Designing a minibinder for a cyanobacterial HepT-like protein

The target is a HepT-like domain-containing protein from Cyanophyceae: MTNRDIFQRIEQELTELEAVTNQVQRFLQEREITQSSVSQDAIINALALTLHSFYTGVERIFQVVARQIDYLEPSGENWHRQLLEQMSLEIPEIRPALISTSIRTDLDEIRRFRHVVRSIYAYKIESKPVLKLANKIPTIWKDLEGEIRQFIYTFS

The starting binder is a helical minibinder of 63 residues: SREERLERRQRRLEREKERLLRQAREVEARGDDRAADEELDRLEAQLERVMEELIAVYMAREQ

The site is mostly helical. The binder's second helix runs from the target's H80 and H115, past L49, A42 and F27, to the loop around T34. Its first helix meets the target's V117, R118 and Y121. All structures and effects on binding described here are computer predictions, not measurements. Each variant is made from, and compared with, the best design so far, called the parent sequence. Swaps are always in the binder.

1. What does E28V do in the first helix? It is predicted to be deleterious. Glutamate forms a salt bridge with the target's R118 and a hydrogen bond with Y121, whereas valine merely rests against Y121. Losing these polar links probably accounts for the cost.

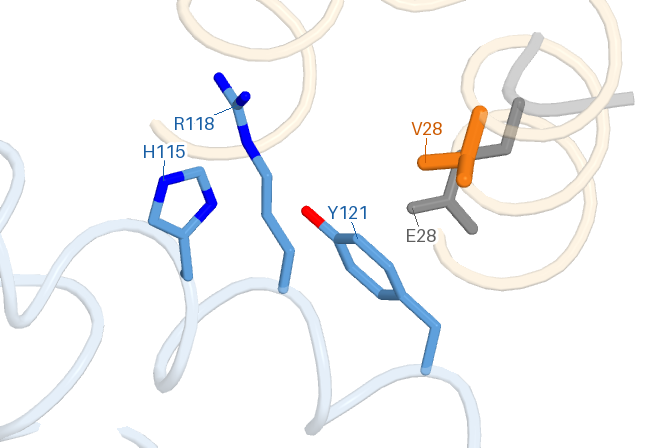
E28V beside the target's H115, R118 and Y121, with the old side chain gray, the new one orange and target residues blue. Dashes in these pictures mark polar contacts in a single prediction; some don't hold up in repeat predictions, and the text doesn't count them.

2. How do D37E, E48K and E62D fare together? The variant ranks far lower. E37 trades a hydrogen bond to the target's H115 for a salt bridge with R114, and K48 bonds to the target's Q23 instead of T50 and S53. The shorter D62 hardly reaches the target's T34 and S39, which glutamate hydrogen-bonds. Any of these could contribute.

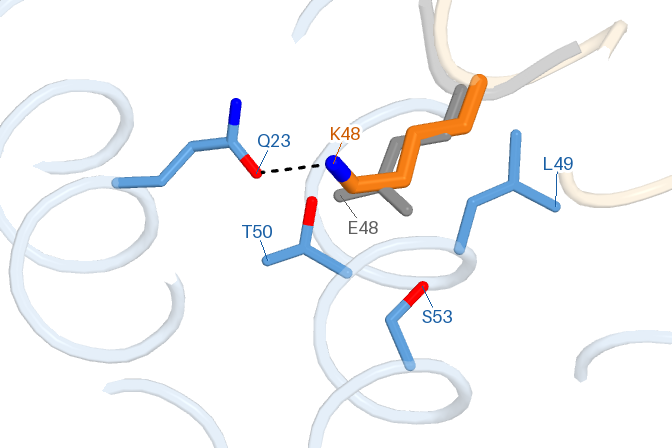
E48K with the target's Q23, L49, T50 and S53.

3. What about R25E with E52F? The pair is expected to hurt. Position 25 stays against the target's Y121, and F52 touches Q23 as well as F27. Elsewhere, the binder's E28 and D41 lose hydrogen bonds to the target's Y121 and H52, perhaps outweighing the added contact.

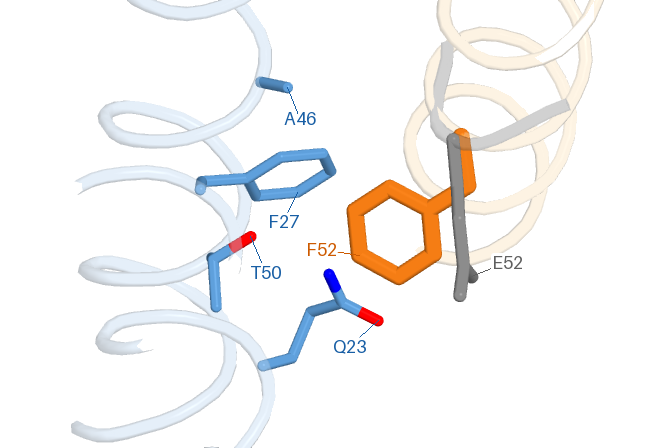
E52F with the target's Q23, F27, A46 and T50.

4. What follows from E28Q and L47A? They are predicted to diminish binding sharply, and the binder can no longer be placed reliably. Glutamine lacks the charge that pairs with the target's R118, and alanine offers less surface to the target's L49, though these explanations rest on the old contacts alone.

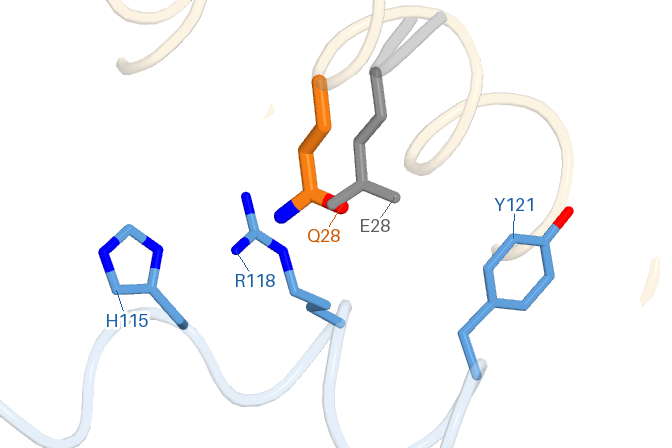
E28Q with the target's H115, R118 and Y121.

5. How does A24L compare? It ranks lower. Alanine sits against the target's V117, while leucine meets Y121, and the binder's E28 and E44 lose hydrogen bonds nearby. The extra bulk seems to disturb the fit around it.

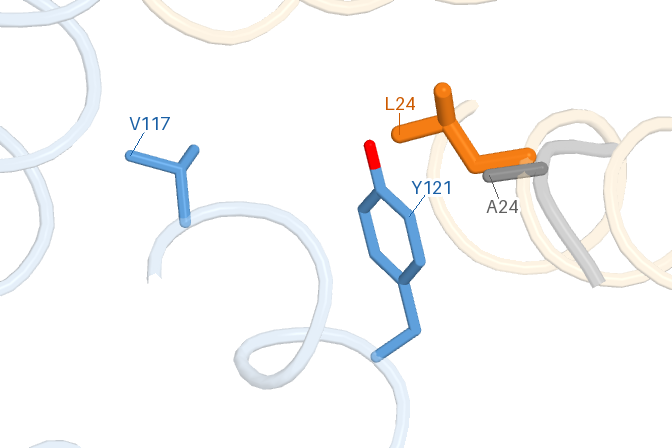
A24L with the target's V117 and Y121.

6. And R25W? This swap is predicted to be deleterious. Tryptophan keeps arginine's contact with the target's Y121 and adds R118, but the binder's E28, D41 and E44 each lose hydrogen bonding. The large ring may gain contact at their expense.

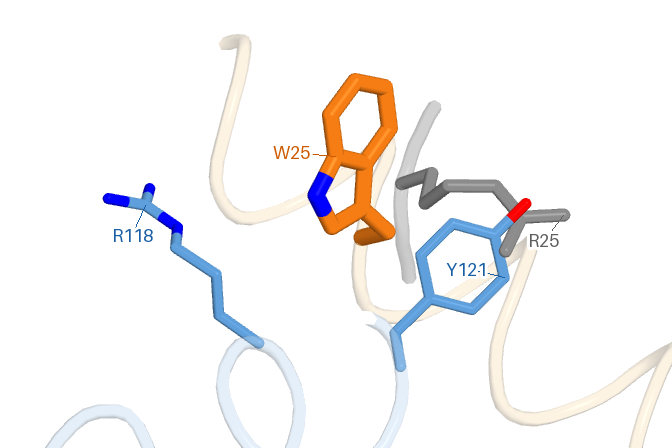
R25W with the target's R118 and Y121.

7. What happens with L40V and L47Q? The variant ranks far lower, with no dependable binding arrangement. In the parent sequence, these leucines lie against the target's H115 and L49, respectively. Shortening one and making the other polar plausibly weakens that packing.

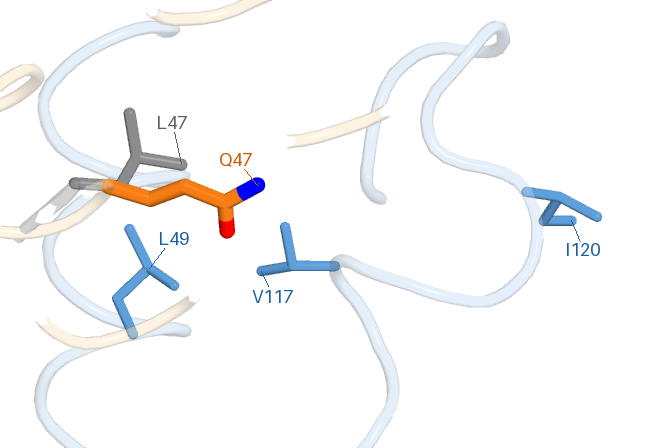
L47Q with the target's L49, V117 and I120.

8. What does E48L do in the second helix? It is predicted to boost binding, and the variant becomes the parent sequence. Glutamate hydrogen-bonds to the target's T50 and S53. Leucine gives up those bonds, stays against L49 and T50, and adds F27 and A46. This largely nonpolar patch apparently suits a hydrocarbon side chain better than a charge that must shed water.

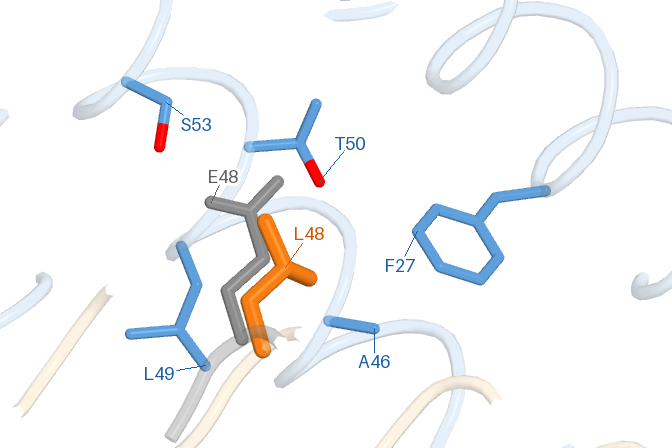
E48L with the target's F27, A46, L49, T50 and S53.

9. Where do E44Q, E52D and E62A lead? Together they are predicted to be neutral, and none is kept. Q44 gives up the salt bridge that E44 now makes with the target's R118, but bonds to H52 and Y121. D52 gains a salt bridge with the target's R26, while A62 abandons the hydrogen bonds around its T34 loop. Gains and losses may cancel.

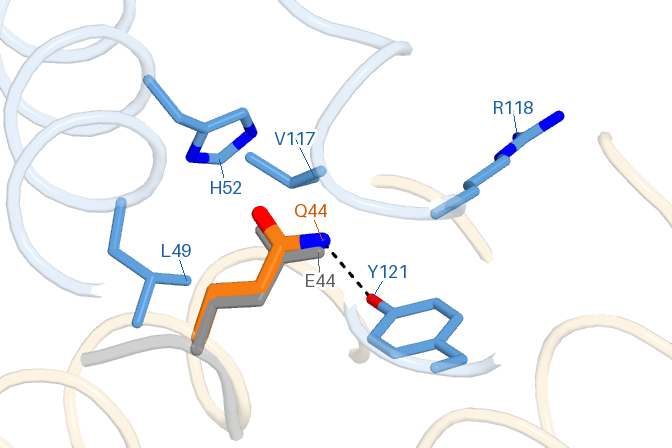
E44Q with the target's L49, H52, V117, R118 and Y121.

10. What if E44Q and E52D come with L40E instead? The combination is expected to help, and all three swaps carry forward. Where leucine only leans on the target's R118 and Y121, E40 forms salt bridges with R114 and R118 and a hydrogen bond with Y121. Q44 also bonds to that tyrosine, and D52 again pairs with the target's R26. The difference from the previous variant could come from adding E40, keeping E62, or both.

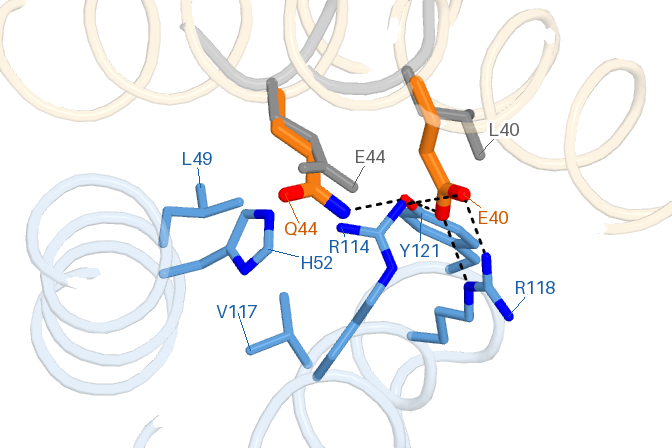
E44Q and L40E with the target's L49, H52, R114, V117, R118 and Y121.

11. What is the effect of L21I, R25Q and E40Q? The variant ranks about level, so the parent sequence stays. I21 retains the target's Y121 but loses I120 and Y123, and Q25 only grazes Y121. Q40 keeps the hydrogen bond to that tyrosine without the salt bridges. The contacts do not explain why these losses cost so little.

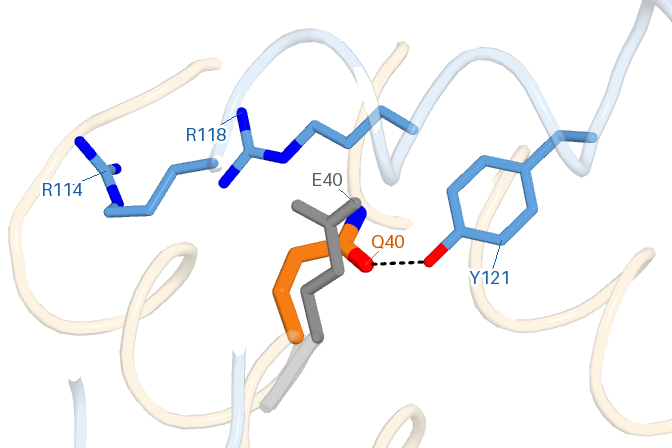
E40Q with the target's R114, R118 and Y121.

12. How about A24Y with E62M? The pair is predicted to be strongly deleterious. Y24 lies against the target's V117 rather than Y121, and the binder's first helix loses contacts with Y123. Methionine touches the target's T34 but cannot replace glutamate's hydrogen bonds to T34 and S39. Either change may be responsible.

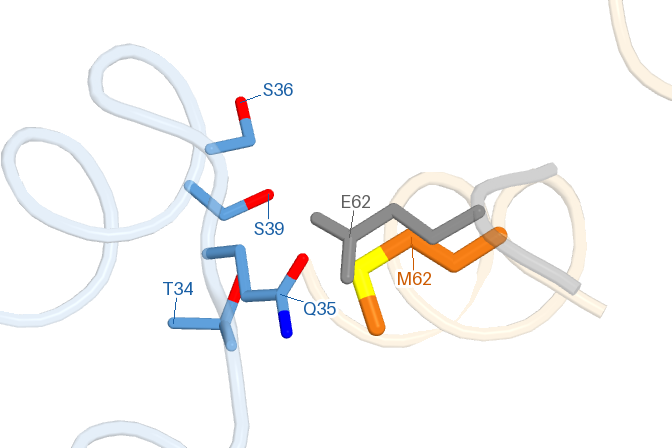
E62M with the target's T34, Q35, S36 and S39.

13. What comes of L47F, M51K and D52E? They are expected to hurt badly, and the prediction settles on no trustworthy complex. The original residues meet the target's L49, A42 and R26, respectively. A bulky ring or a charge in these nonpolar contacts could be disruptive, as could a longer acid, but there are no reliable new contacts to check.

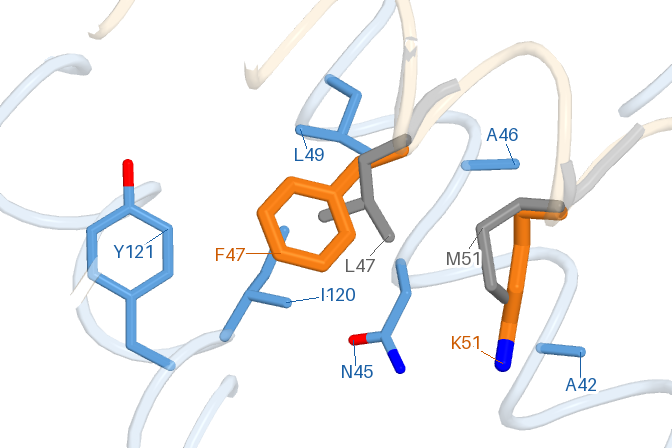
M51K and L47F, with the variant laid onto the earlier design's pose, beside the target's A42, N45, A46, L49, I120 and Y121.

14. What do E28D and L48A do? They are predicted to diminish binding greatly. D28 preserves the salt bridge with the target's R118, though it loses Y121. Alanine just brushes the target's L49, leaving F27, A46 and T50 without leucine's cover. That gap is a likely cause, although the swaps are not tested separately.

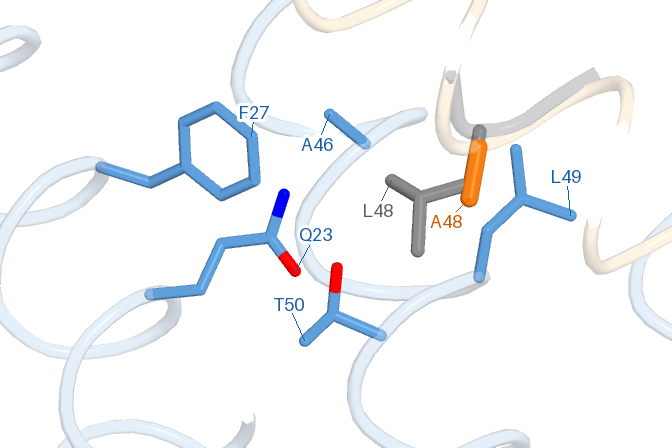
L48A with the target's Q23, F27, A46, L49 and T50.

15. How do A24S, R25E and D52S perform? The variant ranks much lower. S24 moves from the target's Y121 to V117, and E25 lacks arginine's hydrogen bond to the Y121 backbone. S52 bonds to the target's Q23 but loses R26 and F27. Both helices give up contacts, so the cost may be shared.

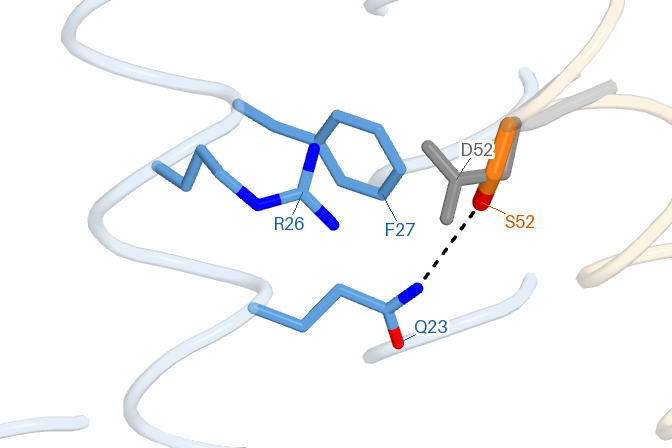
D52S with the target's Q23, R26 and F27.

16. What about L21K and M51L? The pair is predicted to be beneficial and passes into the parent sequence. K21 retains the target's Y121 while losing I120 and Y123. L51 extends methionine's contact with the target's A42 to N45 and A46. A snugger fit of branched leucine against this helix is plausible, but neither swap can be credited alone.

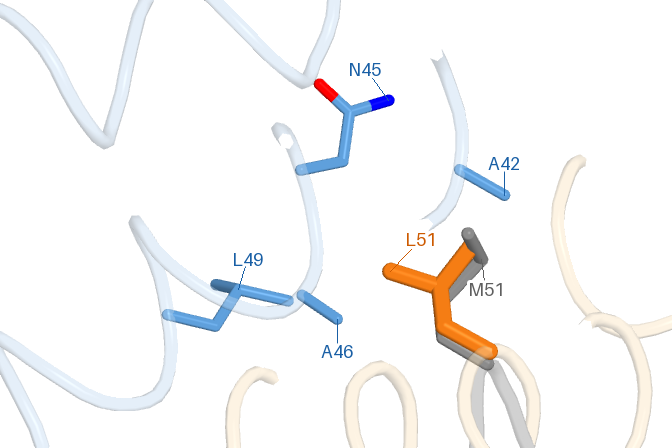
M51L with the target's A42, N45, A46 and L49.

17. What results from E40T and Y58E? They are expected to hurt considerably. Threonine loses the salt bridges with the target's R114 and R118 and scarcely reaches Y121. E58 exchanges tyrosine's broad contact with the target's V38, S39 and A42 for a hydrogen bond to S36. Since glutamine at 40 is tolerated in variant 11, lost reach or lost aromatic packing may matter more than lost charge.

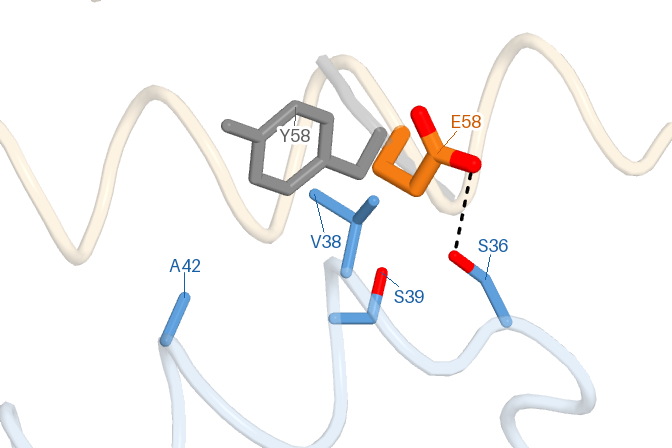
Y58E with the target's S36, V38, S39 and A42.

18. How do R25V, Q44Y and E62S compare? This variant ranks far lower. V25 loses hold of the target's Y121, and S62 of the T34 loop. Y44 touches the target's L49, H52 and V117 but lacks glutamine's hydrogen bond to Y121, which the binder's E40 also loses. The added packing apparently cannot compensate.

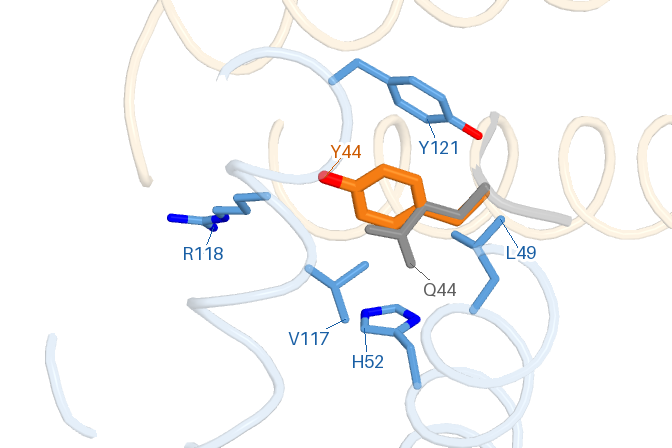
Q44Y with the target's L49, H52, V117, R118 and Y121.

The best design overall is variant 16, which carries L21K, L40E, E44Q, E48L, M51L and E52D. It ranks far higher than the start, and its interface is predicted with confidence: SREERLERRQRRLEREKERLKRQAREVEARGDDRAADEEEDRLQAQLLRVLDELIAVYMAREQ

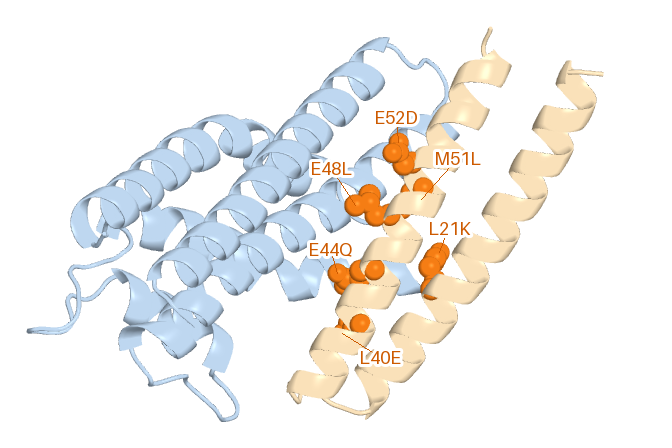
The whole final complex, with the target pale blue, the binder pale orange and the side chains that differ from the start as orange spheres.

What does this target want from a binder? The predictions favor a nonpolar middle with polar partners on either side. Leucines at binder positions 47, 48 and 51 cover the target's F27, A42, A46 and L49, with the clearest evidence at 48. The binder's Y58 and the unvaried I55 and M59 continue that surface.

On one side, the models favor acids at binder positions 28 and 37 near the target's R114 and R118, and long polar side chains at 40 and 44 that hydrogen-bond to Y121. The binder's small A24 and long R25 fit against that same tyrosine. On the other side, the binder's D52 pairs with the target's R26, and its E62 reaches the loop around T34.

The predictions argue against bulk at binder positions 24 and 25 and against removing the acid at 28. They also disfavor shrinking or charging the central leucines, or replacing Y58 with an acid, though that evidence comes from combined swaps. A new contact is expected to be worth little if it displaces the hydrogen bonds around it.